Mutating a nanobody against a Cytophagales DUF3846 protein

The target is a DUF3846 domain-containing protein from Cytophagales, possibly just one domain of it. The site spans strands, loops and helices, mixing hydrophobic side chains with charged ones.

Target sequence: MRLIKIDPNTQTIEYVESTGKLNSLRELIECRMIDVCARQDNGDSLTVDDEALFLEPQPFAFRFGNYGQPVHGIALLTGTDEEGRTAEPTMTLEEAQQCVEWMGNVYTSPSFTVVPLYDRVLMPGIYPN

Starting nanobody: ELQLVESGGGLVQAGGSLTVSCAASGFPISKYTIGWSRQAPGKERELVAYIGLRGNNVYEDTVKGRFTISRDNAKNTLYLQMNSLKPEDTAMYYCARGDPGSEGLDYWGQGTQVTVSG

In silico complex, binder last:
Amino acid sequence: MRLIKIDPNTQTIEYVESTGKLNSLRELIECRMIDVCARQDNGDSLTVDDEALFLEPQPFAFRFGNYGQPVHGIALLTGTDEEGRTAEPTMTLEEAQQCVEWMGNVYTSPSFTVVPLYDRVLMPGIYPN
Amino acid sequence: ELQLVESGGGLVQAGGSLTVSCAASGFPISKYTIGWSRQAPGKERELVAYIGLRGNNVYEDTVKGRFTISRDNAKNTLYLQMNSLKPEDTAMYYCARGDPGSEGLDYWGQGTQVTVSG
């Protein structure tokens, strides 16, 4: 299937071929584990490096449409079929380019992740004292 | 010493259900990316499902809606509930831990076999 790869290090947006399997997605993103974010009303979303915020240094970032935080590292724009499986994106390459704003070398706090030192989920207004 | 011990495999009819377990020792499973891979004879090992560092569950498309990954942090145990099993789900199932900057770890007991007859 044909996906759209967004690479903030080279500032490129291009079509790439994938099987849609987890291993193919990980290889294209150059990561160990993936996550899905920036879900759009048309069923498209970004598949990203789940661990990008914990890398030292963090990879370069971009903003995507109205998604409220920077995306770090290589991302794949992926679609969703009627069964919730990975599919080709609905967006065209041109539409994806219009959604992307390159941010370069910025830092994003991993404030919503479990912090190993405290062994708790830290989120605003939900943690105990 | 770090250990991952898979269990609960067996022979099941197509359309059936089975739960496999992974007992972890030497580390708390709550602090790591942890999940399941499988390998059928003559095929490459593939990721099946995992729980990421943010507590999110990720599934291979071929198992979505049929398999459920979960963990019990008090028992330090990872589970894979497999429903609507198909002959193509026949494989050795391995528990895996992901570390930042390194590969997953070896499995004690060499995985657990799931065989779906159909």

Numbering runs sequentially along each chain, without an antibody scheme. All structures and changes in binding here are computed, not measured. Each trial mutates the best design so far, the parent sequence, and only improvements carry forward.

The first trial pairs Y50W with L53N in CDR2. Tyr50 rests on target Met33 and hydrogen-bonds to the Ile34 backbone, while Leu53 contacts target Asp50, Glu51 and Phe54. The variant's predicted grip is far looser than before. No reliable pose emerges, so contacts cannot tell us which mutation is responsible.

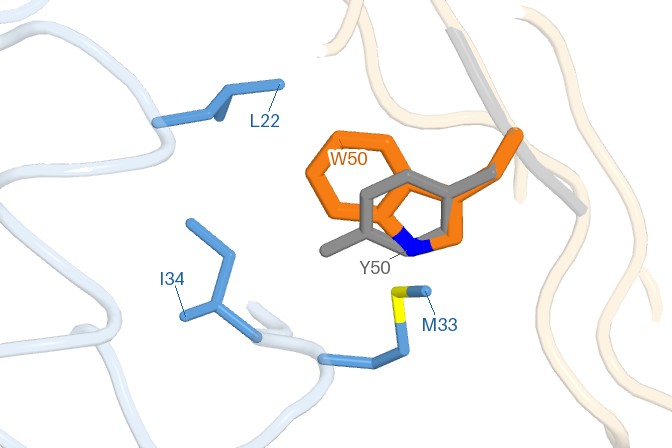
Y50W, with the old side chain gray, the new one orange, and target Leu22, Met33 and Ile34 blue. Throughout, dashed lines are the polar contacts of just the one model drawn; the text follows the consensus of the predictions, so the two can differ.

Next come S30V and R54L. Ser30 in CDR1 has no lasting contact, whereas Arg54 in CDR2 forms salt bridges with target Asp35 and Asp50. This variant is predicted to bind far less favorably than the parent sequence. Its placement is uncertain, but removing a positive charge beside acidic residues is a plausible cost.

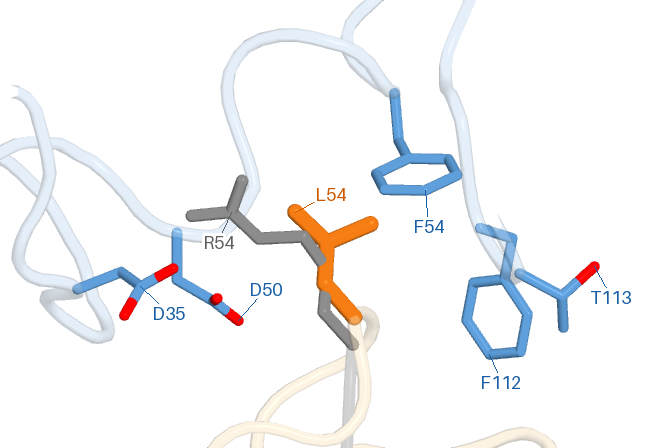
R54L with target Asp35, Asp50 and Phe54.

G98Y and E103P change CDR3, where Gly98 grazes target Arg32 and Glu103 has no steady partner. Per the model, binding moves sharply upward, and both mutations join the parent sequence. Tyr98 lies against target Arg32 and Met33, while Pro103 only brushes Arg32. The pose shifts, letting binder Thr33 hydrogen-bond to target Asp50 and binder Leu53 reach target Phe112. The ring probably fills unused space, though proline may also help by stiffening the loop.

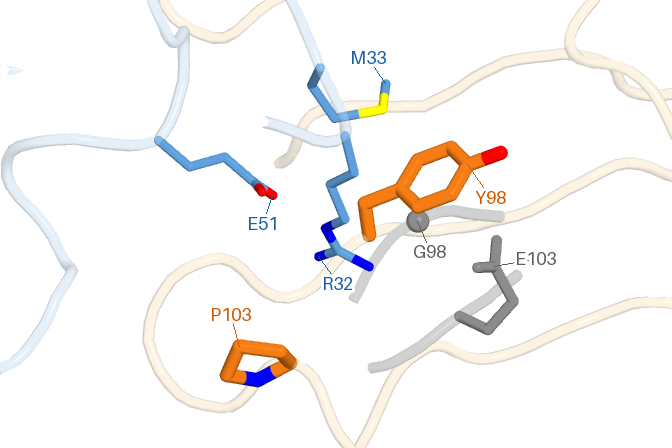
G98Y and E103P with target Arg32, Met33 and Glu51.

T33L replaces the CDR1 threonine that now bonds to target Asp50. If we introduce it, we can expect looser binding. Leucine meets target Met33 in a shifted pose, but its side chain cannot hydrogen-bond, which suggests a small polar residue suits this spot better.

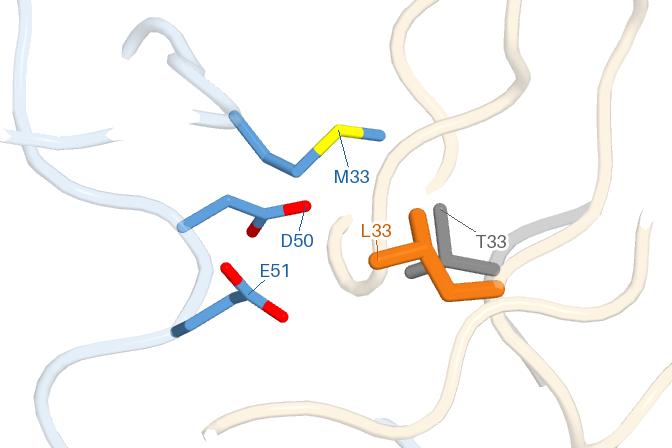
T33L with target Met33, Asp50 and Glu51.

L53Y enlarges binder Leu53, which nestles against target Asp50, Phe54 and Phe112 and bonds to Asp50 through its backbone. Relative to the parent sequence, it seems to disfavor complex formation in the model. Tyrosine keeps all those contacts, so they do not explain the decline.

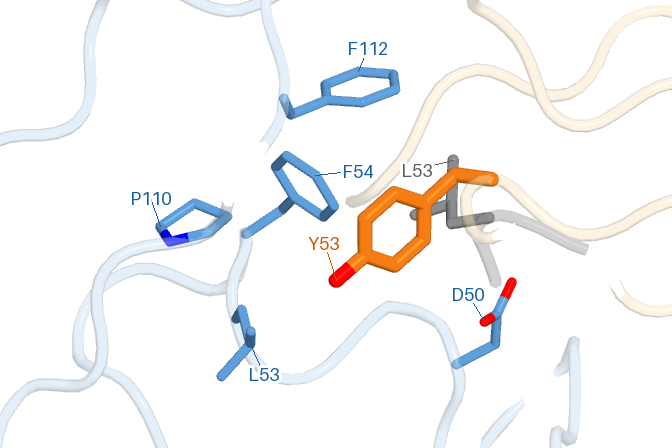
Binder L53Y with target Asp50, Phe54 and Phe112.

Consider L53I with N56Y, changing that same leucine and a CDR2 asparagine that hydrogen-bonds to target Asp35 and the Val36 backbone. Predicted affinity is lowered. Ile53 loses both target phenylalanines, and Tyr56 trades the hydrogen bonds for packing against target Val36 and Arg39. Either loss could account for the result.

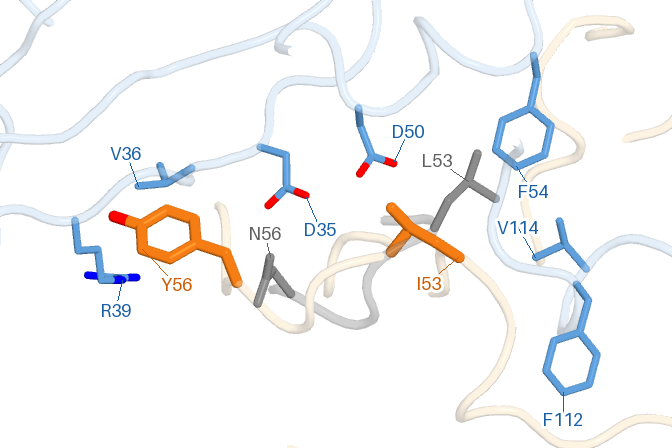
L53I and N56Y with target Asp35, Val36, Arg39 and Phe54.

G52K and P100Y alter a CDR2 glycine that skims target Asp50 and a CDR3 proline resting on target Glu51 and Phe54. The modelled grip is much looser than before. Lys52 gains a salt bridge to target Asp35 and Tyr100 keeps proline's partners, but the pose shifts, and binder Thr33 and Leu53 lose their bonds to target Asp50. Accommodating the larger residues may cost more than the bridge returns.

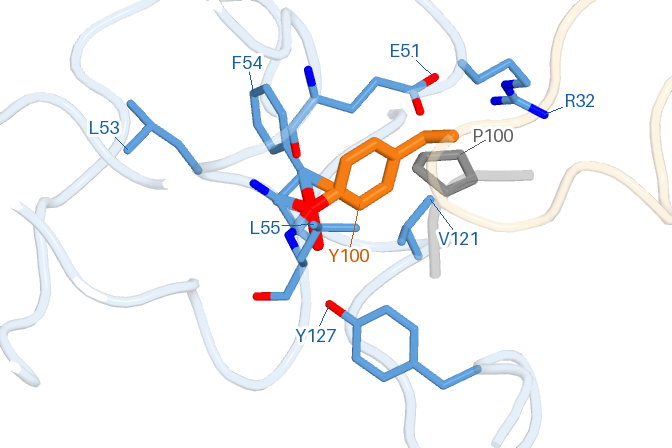
P100Y with target Glu51, Phe54 and Leu55.

Y98R replaces the ring lying on target Arg32 and Met33. In simulations of the complex, the variant is predicted to bind less favorably than the parent sequence. Arg98 keeps Met33 and forms a salt bridge with target Glu51, but sits near the likewise positive Arg32. Binder Asp106 loses its bridge to that target arginine, and binder Pro100 loses its packing. Repulsion and disturbed neighbors probably outweigh the gain.

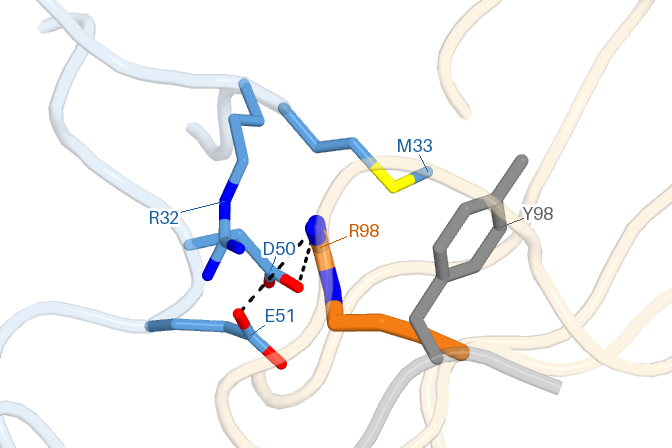
Y98R with target Arg32, Met33 and Glu51.

T33Y and V58Y put rings where Thr33 bonds to target Asp50 and CDR2's Val58 touches target Ile34. Per the model, binding moves steeply downward. Tyr33 still bonds to Asp50 and Tyr58 still touches Ile34, but the binder shifts and its Leu53 loses hold of Asp50. Excess bulk at either position is a likely cause.

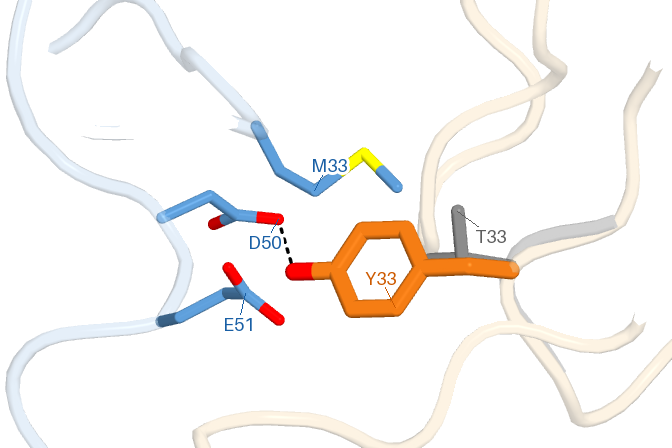
T33Y with target Met33, Asp50 and Glu51.

Another trial combines V58Y with G101T, replacing the valine on target Ile34 and a CDR3 glycine in faint contact with target Phe54. If we introduce both, the prediction is much looser binding. Tyr58 adds hydrogen bonds to target Asp35 and the Val36 backbone, and Thr101 remains peripheral. These contacts offer no clear explanation.

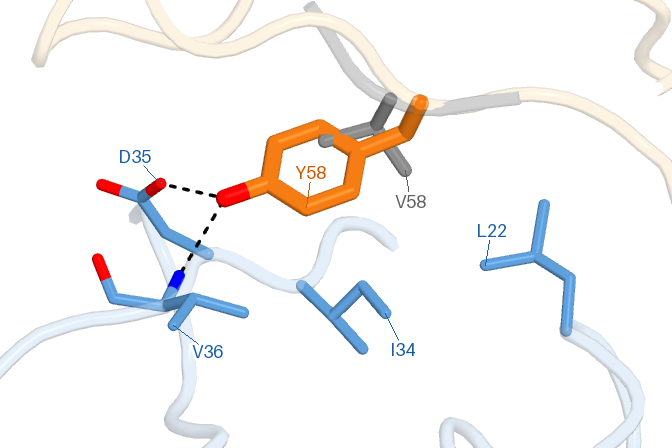
V58Y with target Ile34, Asp35 and Val36.

Y98R is next paired with D99Y. Tyr98 covers target Arg32 and Met33, while Asp99 only just reaches Arg32. Relative to the parent sequence, the pair is predicted to strongly disfavor complex formation. There is no dependable pose to inspect. Y98R was unfavorable alone, so it probably contributes.

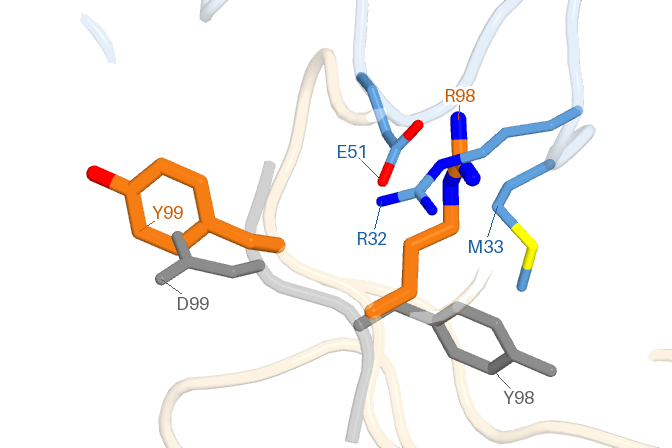
Y98R and D99Y with target Arg32, Met33 and Glu51.

Now consider L53Y with V58Y, at the leucine beside target Phe54 and Phe112 and the valine beside target Ile34. Computed affinity is greatly lowered. The model cannot place this binder with confidence, but the result fits earlier hints that neither position welcomes tyrosine.

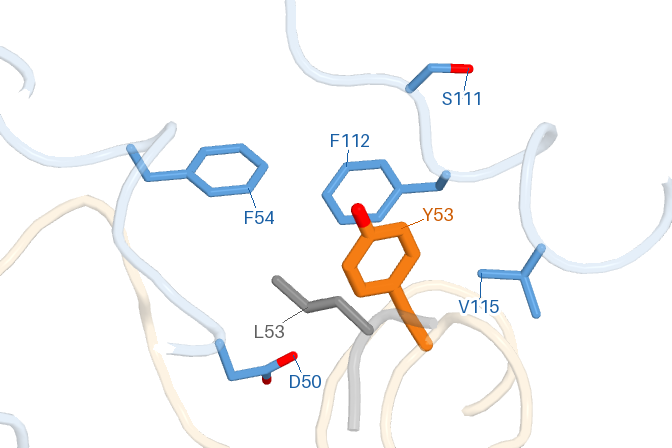
Binder L53Y with target Asp50, Phe54 and Phe112.

Y50M removes the ring on target Met33 and its hydrogen bond to the Ile34 backbone. The predicted grip is about as tight as before, so the parent sequence keeps Tyr50. Met50 contacts target Arg26 and Met33 in a different pose. Tyrosine thus appears replaceable, perhaps because the new arrangement compensates.

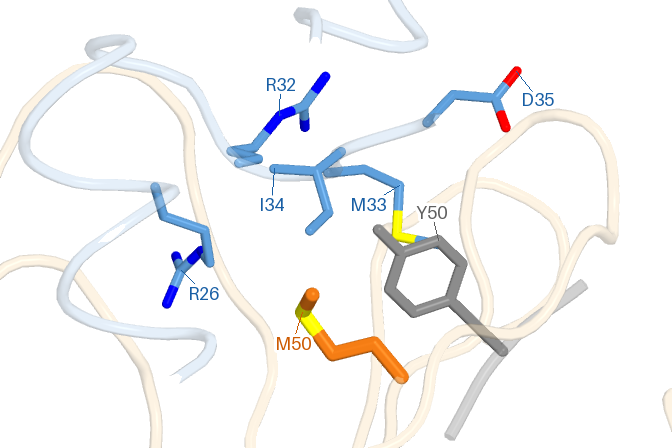
Y50M with target Arg26, Met33 and Ile34.

G52S and D99V change residues that lightly touch target Asp50 and Arg32, respectively. The variant is predicted to bind more favorably, and it becomes the parent sequence. Ser52 hydrogen-bonds to target Asp35, and the Val99 backbone bonds to target Arg32. Serine may fit where lysine was too long, but neither mutation is tested alone.

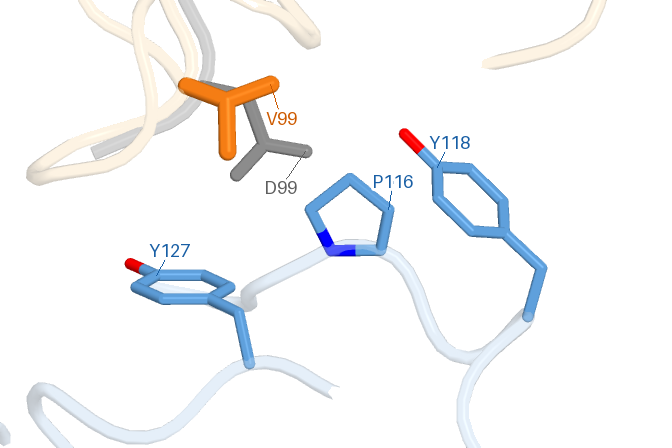
D99V with target Pro116, Tyr118 and Tyr127.

V58I adds a carbon to the valine, which now touches target Leu22 and Ile34. Per the model, binding moves upward, and the mutation is kept. Ile58 sits against Ile34 without gaining a partner, so the reason is not evident from contacts. A modestly larger aliphatic group may fit more snugly where tyrosine is too bulky.

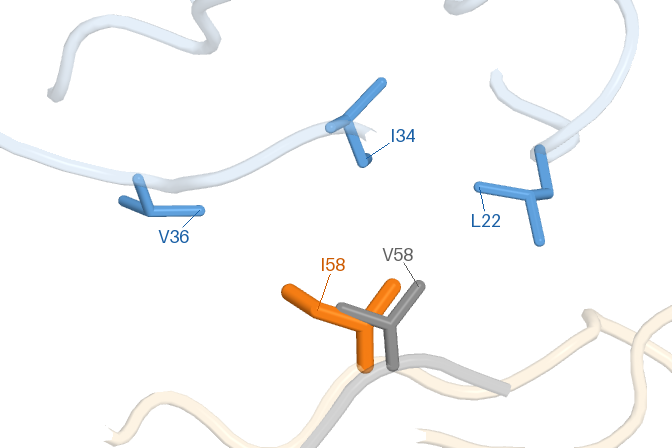
V58I with target Leu22, Ile34 and Val36.

Y50D and N56W replace the tyrosine on target Met33 and Ile34 and the asparagine bonding to target Asp35, Arg39 and the Val36 backbone. With both introduced, we can expect far looser binding. The pose shifts and Asp50 of the binder has no stable contact, while Trp56 keeps the Val36 bond and reaches target Arg120 and Leu122. Lost hydrophobic cover and lost hydrogen bonds probably both matter.

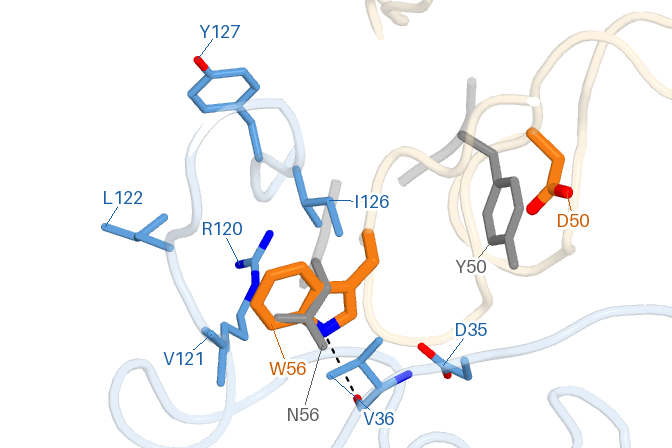
N56W and Y50D with target Asp35, Val36, Arg120 and Leu122.

The best design overall carries G52S, V58I, G98Y, D99V and E103P. It is predicted to bind far better than the starting nanobody, with a confidently modelled interface.

Final sequence: ELQLVESGGGLVQAGGSLTVSCAASGFPISKYTIGWSRQAPGKERELVAYISLRGNNIYEDTVKGRFTISRDNAKNTLYLQMNSLKPEDTAMYYCARYVPGSPGLDYWGQGTQVTVSG

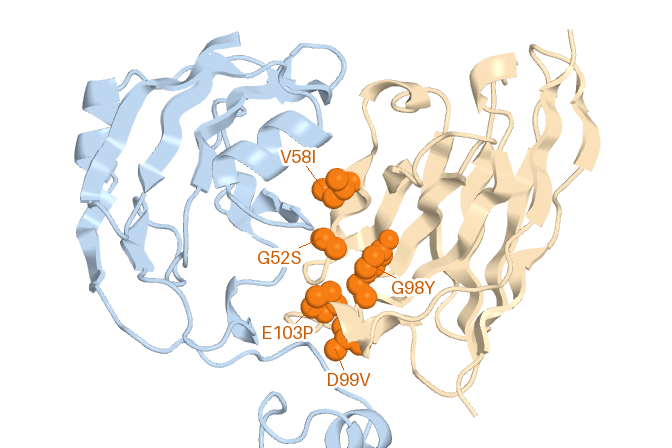
The final complex, with the target pale blue, the binder pale orange and mutated side chains as orange spheres.

The predictions favor a binder that meets the target's acidic Asp35 and Asp50 with compact polar residues, Thr33, Ser52 and Asn56, plus the positive Arg54. Around these, they favor well-sized hydrophobic groups: binder Leu53 against target Phe54 and Phe112, binder Ile58 against target Ile34, and binder Tyr98 and Tyr50 over target Met33, with methionine tolerated at 50. In the final model, CDR3 also pairs Arg97 with target Asp119 and Asp106 with target Arg32, though neither was varied.

On the binder, the predictions argue against leucine at 33, tyrosine at 53 and arginine at 98. Less directly, through paired mutations, they discourage bulky residues at 33, 52, 56 and 58, aspartate or tryptophan at 50, and removing the charge at 54. Above all, they favor adding contacts that leave the hydrogen bonds to target Asp35 and Asp50 intact.